# Nanobody Replacements Across the Surface of ABM Domain-Containing Protein

Target, ABM domain-containing protein (possibly one domain of it): MGTQILTEVAARVDAQREEELLVGFHRLLQGPVPDGLVRTELLRGADGEWRIQTLWASREALDAMRALPEPPAAPSLFRSVGAEPHLAILEVAGQYADPVP

Starting nanobody, numbered sequentially along its chain like the target: QVQLVESGGGLVQAGGSLRLSCAASGSLDIFIFVGWYRQAPGKQRELVAAIGVGDRLEYADSVKGRFTLSRDNAKNTVYLQMNSLKPEDTAVYYCNVIGWRQYWGQGTQVTVSS

Modelled complex:
């Protein structure tokens, strides 16, 4: 079983741009997702903080996406609403997921 | 796979106008960014104009007031109306859409003679 990778893209978003962020994320969900994307979530934090967490099936899947010459979608979405995103790349060292009833 | 077909480029005298079109093979509503870049010989590709989320328009400072970006969702087409053209606008113009992936057209040459 290969090691899964979580990418986290975080930014502070002005309150008047938050609806645009939600619309943009929804637009991404309507299109074809990259190979190896297991799940992605847009998360609201405190004090205008937002995150997009994306779970990748493997390091190879993430590397293939990052080898493309164009900027990735999640940072691009934050920039499109005037935010400055920060990226973290994390290996999944353990996890539990309960199947949703 | 998204295909983009650009048209409307050509040779024009300074002060003239051109309208570029970019027809997409599918809906533009899956993209967070739709617009135009250009690349002059020996230069890096630069943003010209784009429509982002919330239908926000963005223009390069060098084209503000002269270029107008619009879209026709029924035709899945993006237009760039270029007025008051200058020799400095000479470049290959590329249609670009950004979603999970980016897609680019093959480019259309715009040449502005003095």
């Amino acid at each position: 079983m290969g090691t899964q990778i979580l990418t986290e893209v975080a930014a502070r978003v002005d309150a008047q741009r938050e609806e645009e962020l939600l619309v943009g994320f929804h637009r991404l969900l309507q299109g074809p997702v990259p190979d190896g994307l297991v799940r992605t979530e847009l998360l609201r934090g405190a004090d205008g903080e937002w995150r997009i967490q994306t779970l990748w099936a493997s390091r190879e899947a993430l590397d293939a996406m990052r080898a493309l010459p164009e900027p990735p979608a999640a940072p691009s979405l934050f920039r499109s609403v005037g935010a400055e995103p920060h990226l973290a790349i994390l290996e999944v060292a353990g996890q539990y997921a309960d199947p949703v009833p | 796979q998204v295909q983009l077909v650009e048209s409307g480029g050509g040779l024009v005298q300074a002060g003239g106008s051109l309208r570029l079109s970019c027809a997409a093979s599918g809906s533009l509503d899956i993209f967070i960014f739709v617009g135009w870049y250009r690349q002059a010989p020996g230069k890096q590709r630069e943003l010209v104009a784009a429509i982002g989320v919330g239908d926000r328009l963005e223009y390069a400072d060098s084209v503000k007031g002269r270029f107008t970006l619009s879209r026709d969702n029924a035709k899945n087409t993006v237009y760039l109306q270029m007025n008051s053209l200058k020799p400095e606008d000479t470049a290959v113009y590329y249609c670009n859409v950004i979603g999970w992936r980016q897609y680019w057209g093959q480019g259309t040459q715009v040449t502005v003679s003095s």

Structures and verdicts alike are computed: each design is judged by scoring the interface in its predicted structure, nothing has been measured, and whether any of these designs really binds is unknown.

## CDR2 and the tip of CDR3

The first mutant, D55G, is predicted to be neutral against the starting design, which stays the baseline. D55 lies in CDR2 and only grazes R27, a helix residue of the target; G55 has no lasting contact at all. The charges of D55 and R27 are opposite, but so slight a contact probably contributes little, which would explain why losing it costs nothing visible.

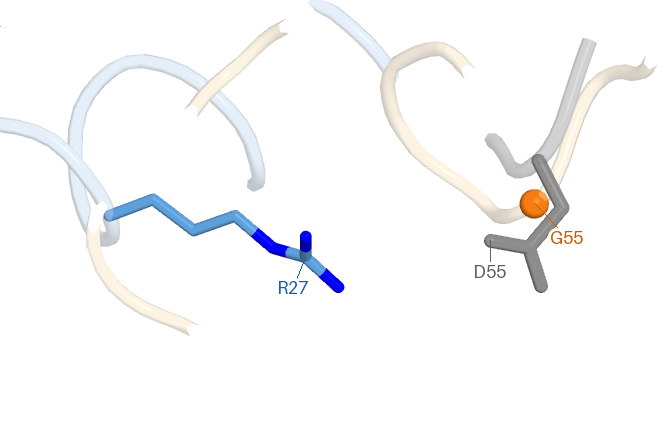
Close-up of D55G beside target residue R27, with the old side chain in gray, the new one in orange and the target in blue. Only one of the repeated predictions is pictured each time, with dashes for its possible hydrogen bonds; the text goes by what most predictions agree on, which may be fewer bonds.

The mutant G54K+R101F is predicted to be beneficial and becomes the baseline. In CDR2, G54 merely brushes E20, whereas K54 lies against E19 and E20 on the target's helix and forms a salt bridge with E19. In CDR3, R101 rests on L68, while F101 covers V33, P34 and L68 in the target's loops. Both changes plausibly suit their surroundings, a positive charge near acids and an aromatic ring on a hydrophobic patch, but the pair does not show how much each contributes.

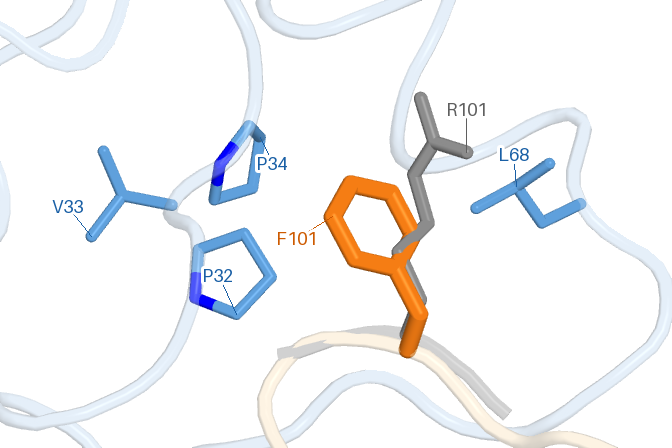
Close-up of R101F with target residues P32, V33, P34 and L68.

G52L, a single CDR2 replacement, is predicted to be neutral, so the baseline is unchanged. G52 makes marginal contact with R27; L52 makes equally marginal contact with S80, another helix residue. One faint touch is exchanged for another, which probably accounts for the flat result.

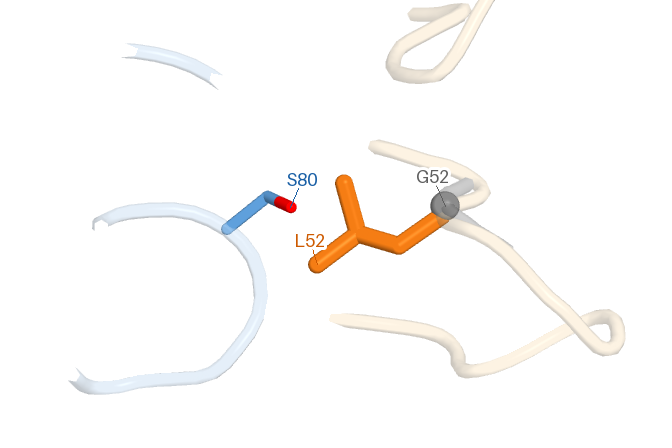
Close-up of G52L with target residue S80.

The mutant G52W+F101S is predicted to be deleterious, and the baseline stands. W52 gains a real contact with S80, and the side chain of R56 picks up a hydrogen bond to the backbone of S80. Against this, S101 loses the contacts F101 makes with V33, P34 and L68, K54 no longer rests on E19, and R56 no longer rests on R17. A small polar serine probably covers the hydrophobic patch poorly, though the tryptophan may share the blame.

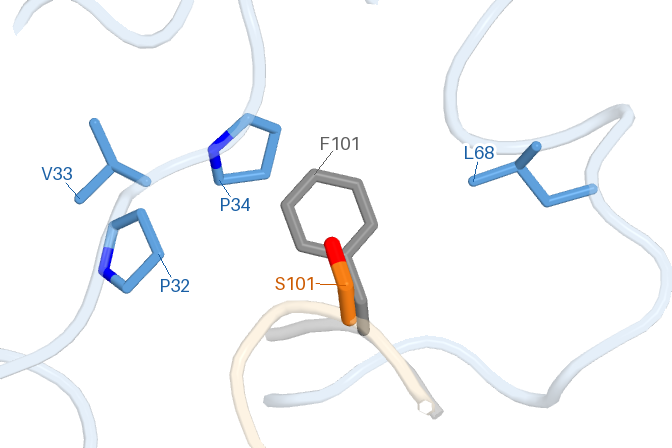
Close-up of F101S with target residues P32, V33, P34 and L68.

## Where CDR1 meets CDR3

I32K+F101Y is predicted to be strongly deleterious, so the baseline is kept. In the baseline, I32 of CDR1 nestles against G24, L28, S76 and L77 on the target's helices, and F101 covers V33, P34 and L68. The mutant's predicted placement is too uncertain for its new contacts to be read. A charged lysine is likely to be a poor substitute for isoleucine beside L28 and L77, but the two replacements are not separated.

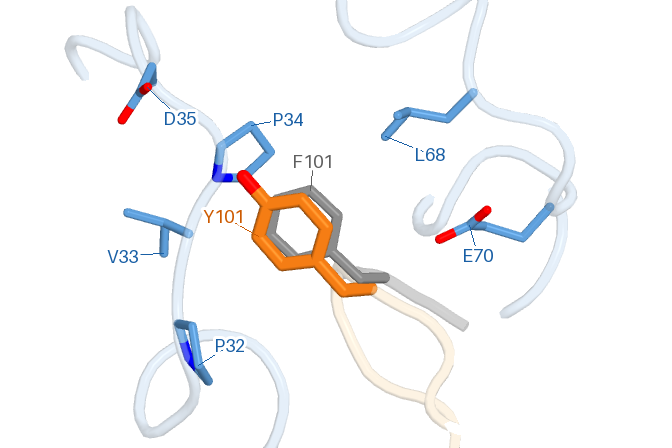
Close-up of F101Y with target residues P32, V33, P34, D35, L68 and E70.

The mutant F33Y+G99V is likewise predicted to be strongly deleterious, and the baseline remains. F33, in CDR1, has no lasting contact with the target, and G99, in CDR3, only skims L28 and A73. Once again the binder is not placed reliably. The baseline contacts are too slight to explain so large a loss, and neither replacement can be singled out.

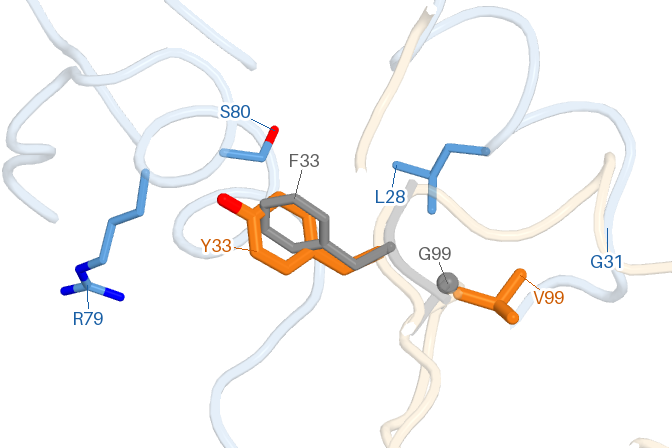
Close-up of G99V and F33Y with target residues L28, G31, R79 and S80.

G99F on its own is predicted to be strongly deleterious, leaving the baseline as it is. Here the contacts can be read: F99 lies against L28, G31 and P32, far more contact than the glycine has. Meanwhile I30 loses Q30 and G31, and I32 loses S76. The likeliest reading is that a large ring at this position disturbs the neighboring CDR1 contacts, so the added surface does not pay for itself.

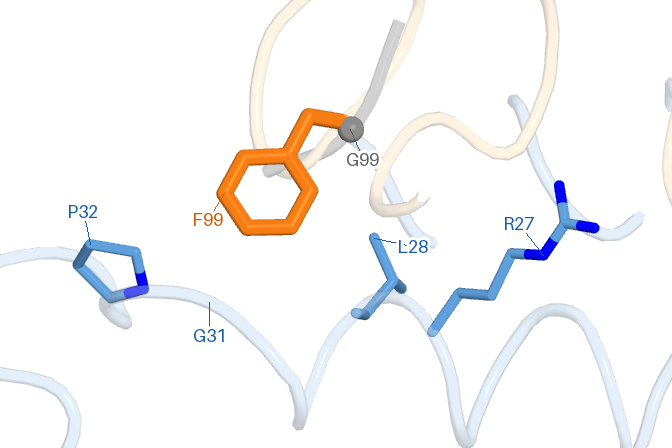
Close-up of G99F with target residues R27, L28, G31 and P32.

The mutant F31Y+F101S is predicted to be deleterious and is not carried forward. At position 31 in CDR1, the residue's backbone hydrogen bond to R27 is the same with either side chain. At position 101, serine again gives up V33, P34 and L68, and W104 loses its hydrogen bond to E70. Exposing the hydrophobic patch may be the main cost, although this pair alone cannot prove it.

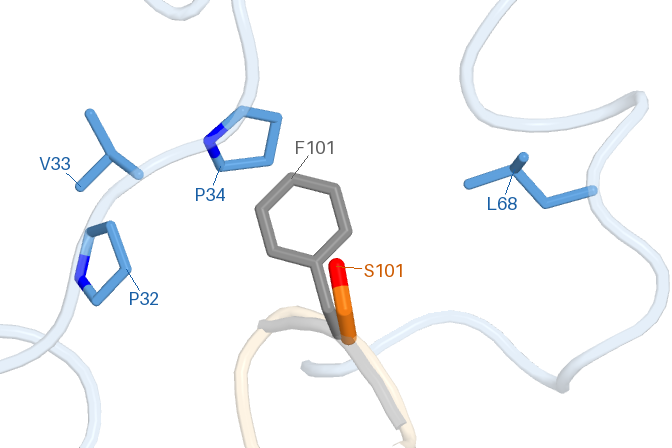
Close-up of F101S, in the mutant that also carries F31Y, with target residues P32, V33, P34 and L68.

## The arginine of CDR2 and the core of CDR3

R56Y is predicted to be deleterious, and the baseline holds. R56, in CDR2, forms a salt bridge with E20 and lies along R17 and E20, despite sharing R17's positive charge. Y56 instead touches R17, S80 and G82, and the backbone of D29 gains a hydrogen bond to R27. Tyrosine has no charge to pair with E20, and the loss of that salt bridge probably outweighs the new contacts.

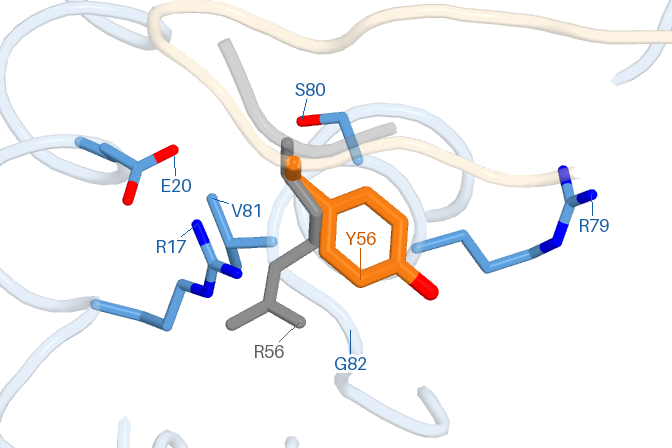
Close-up of R56Y, with the old binder laid onto the new pose, and target residues R17, E20, R79, S80, V81 and G82.

The mutant K54G+F101V is predicted to be deleterious, so the baseline does not move. G54 keeps only a faint touch on E20 and loses the salt bridge with E19; V101 reaches V33 but not P34 or L68. The side chain of W100 also loses its hydrogen bond to the backbone of L28. Q102 gains a hydrogen bond to the backbone of P71, and W104 gains contact with E70, evidently without compensating. Valine's smaller size probably limits its coverage, but the lysine's loss is mixed into the result.

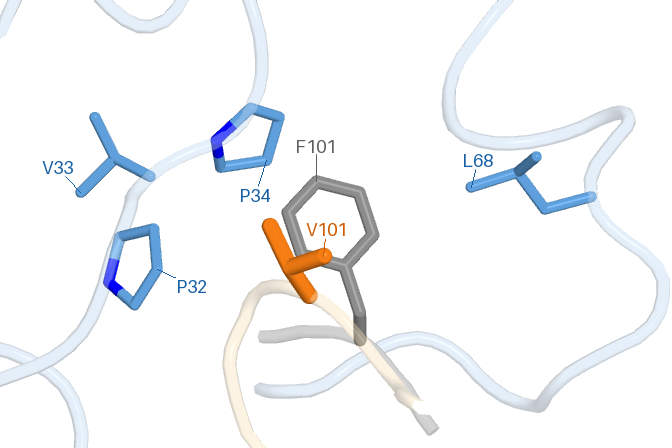
Close-up of F101V with target residues P32, V33, P34 and L68.

I98S+W100I is predicted to be strongly deleterious, and the baseline is retained. Both positions are in CDR3. I98 scarcely meets S76, but W100 is deeply engaged: it lies against L28, V33, P34, L37, T40 and A73, and its side chain hydrogen-bonds to the backbone of L28. No dependable placement emerges for the mutant. Isoleucine is smaller and cannot make that hydrogen bond, which probably matters, though I98S may contribute.

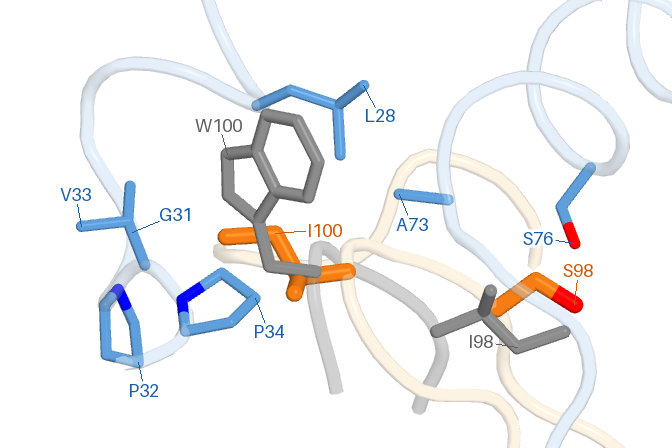
Close-up of W100I and I98S with target residues L28, G31, P32, V33, P34, A73 and S76.

## CDR1 beside R27

F31I is predicted to be strongly deleterious, and the baseline stays. F31 meets the target through its backbone, which hydrogen-bonds to R27; its side chain has no listed contact of its own. With isoleucine the complex is no longer placed with confidence. The contacts do not explain why a change of side chain matters so much here.

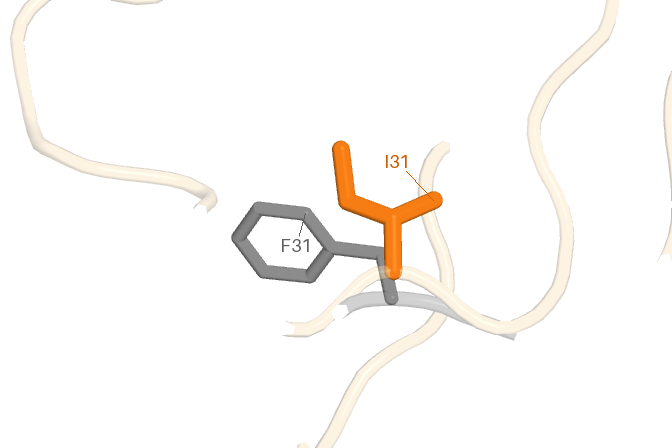
Close-up of F31I, where no target residue is close enough to be drawn.

F31Y, now tried alone, is predicted to be beneficial and becomes the baseline. The backbone of Y31 keeps the hydrogen bond to R27, and the backbone of D29 adds another. Tyrosine preserves the aromatic ring that isoleucine lacks, which may help the loop. The extra D29 bond cannot be the whole story, since it also appears in the R56Y mutant, which is predicted to be deleterious.

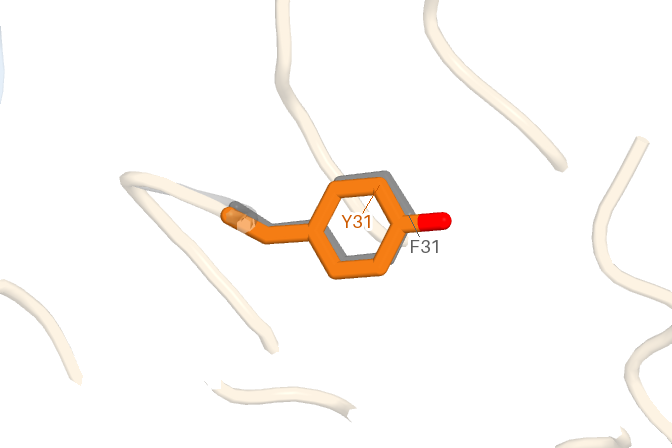
Close-up of F31Y, where no target residue is close enough to be drawn.

## CDR2 facing the acidic helix, and its CDR3 neighbors

The mutant K54Y+R56K is predicted to be strongly deleterious, so the baseline remains. Y54 is well occupied, touching E19, E20 and V23 and hydrogen-bonding to E19, but it gives up lysine's salt bridge. K56 stays near the like-charged R17 yet loses both the contact with it and the salt bridge with E20. That second loss is a probable cause, although the two replacements are not separated.

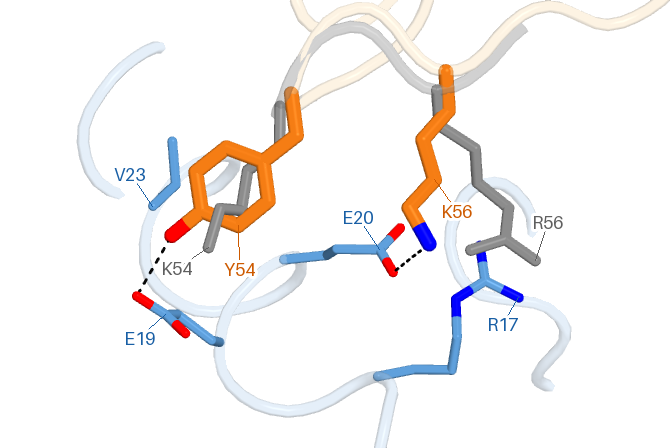
Close-up of K54Y and R56K with target residues R17, E19, E20 and V23.

R56E+Y103Q is predicted to be strongly deleterious, and the baseline is unchanged. E56 puts a negative charge near E20, where the arginine had formed a salt bridge. In CDR3, Y103 only skims P32, and Q103 has no lasting contact. Repulsion between the two acids is the likelier cause, but Y103Q is not ruled out.

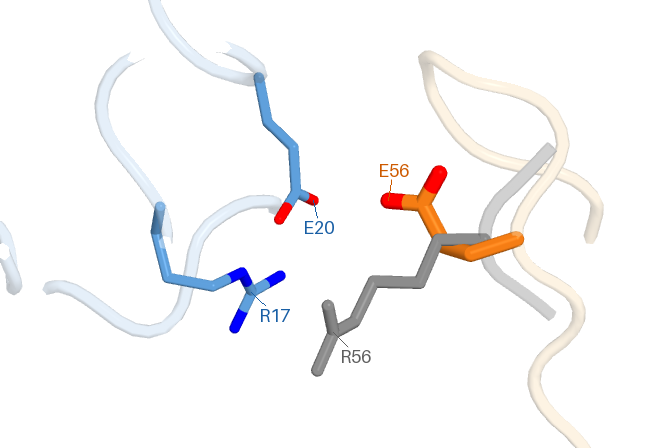
Close-up of R56E with target residues R17 and E20.

G52L, repeated on the newer baseline, is again predicted to be neutral, and the baseline stands. L52 trades a faint touch on R27 for one on S80, while F33 loses its contact with S80. The small gain and small loss may simply offset each other.

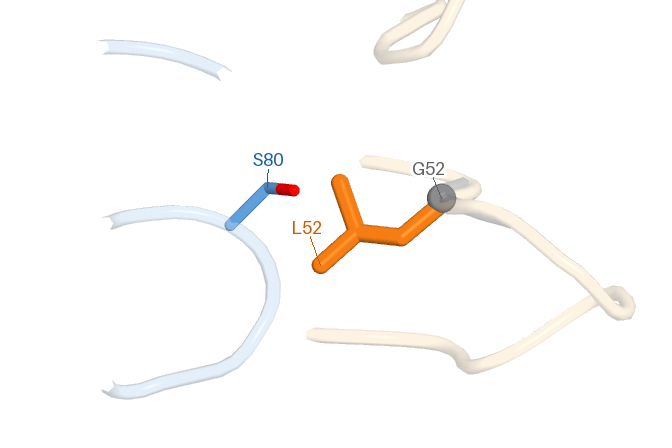
Close-up of G52L, on the baseline carrying Y31, with target residue S80.

The mutant G52L+I98M is predicted to be beneficial and becomes the baseline. L52 now sits firmly against S80, and M98 sits against S76, which I98 only brushed; F33 again loses S80. Methionine's longer, flexible side chain may reach S76 better. Since G52L alone is neutral, the gain depends on I98M being present, but I98M is never tried alone, so the two may work only together.

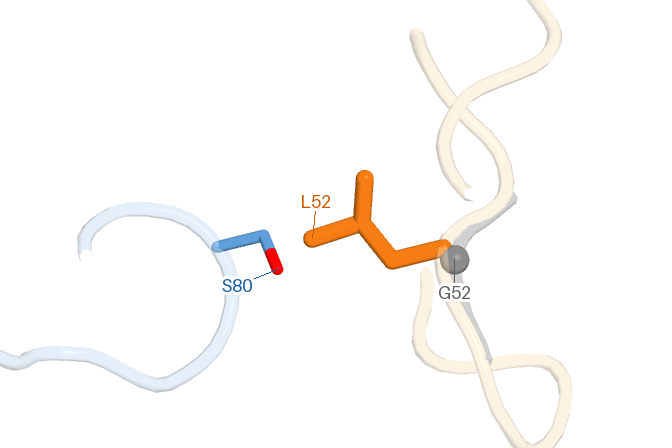
Close-up of G52L, in the mutant that also carries I98M, with target residue S80.

## The assembled interface

The best design overall carries G52L, G54K, F31Y, I98M and R101F, and is predicted to be strongly beneficial relative to the starting nanobody: QVQLVESGGGLVQAGGSLRLSCAASGSLDIYIFVGWYRQAPGKQRELVAAILVKDRLEYADSVKGRFTLSRDNAKNTVYLQMNSLKPEDTAVYYCNVMGWFQYWGQGTQVTVSS

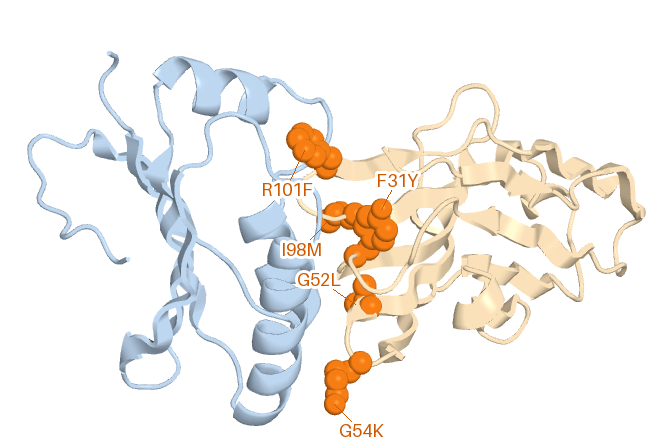
The whole final complex, with the target in pale blue, the binder in pale orange and the side chains that differ from the start as orange spheres.

## What this target favors in a binder

The predictions favor CDR3 as the hydrophobic anchor. W100 fills the surface formed by L28, V33, P34, L37, T40 and A73, and its only tested substitute, isoleucine, fails alongside I98S. Position 101 appears to want phenylalanine over V33, P34, M65 and L68; serine, valine and tyrosine all appear in deleterious mutants, though always with a second replacement. Position 99 favors glycine: phenylalanine is strongly deleterious alone, and valine is so in a pair.

In CDR2, arginine at 56 is the clearest charge requirement, pairing with E20. Tyrosine fails alone, and lysine and glutamate fail in pairs. Lysine at 54 suits the acidic stretch of E19 and E20, although in the final design it touches only E20 and its salt bridge with E19 is gone. Position 52 tolerates leucine, and position 55 tolerates glycine.

In CDR1, position 31 favors an aromatic residue, tyrosine above phenylalanine, and isoleucine is best avoided. Position 32 suits a hydrophobic side chain against G24, L28 and L77; lysine there fails, but only in a pair. Methionine at 98 looks promising beside S76, with its separate effect still unknown.

Overall, the predictions favor broad hydrophobic cover over the loops, positive charge facing E19 and E20, and little bulk at position 99. They also caution that new contacts do not guarantee a better design when they displace established ones.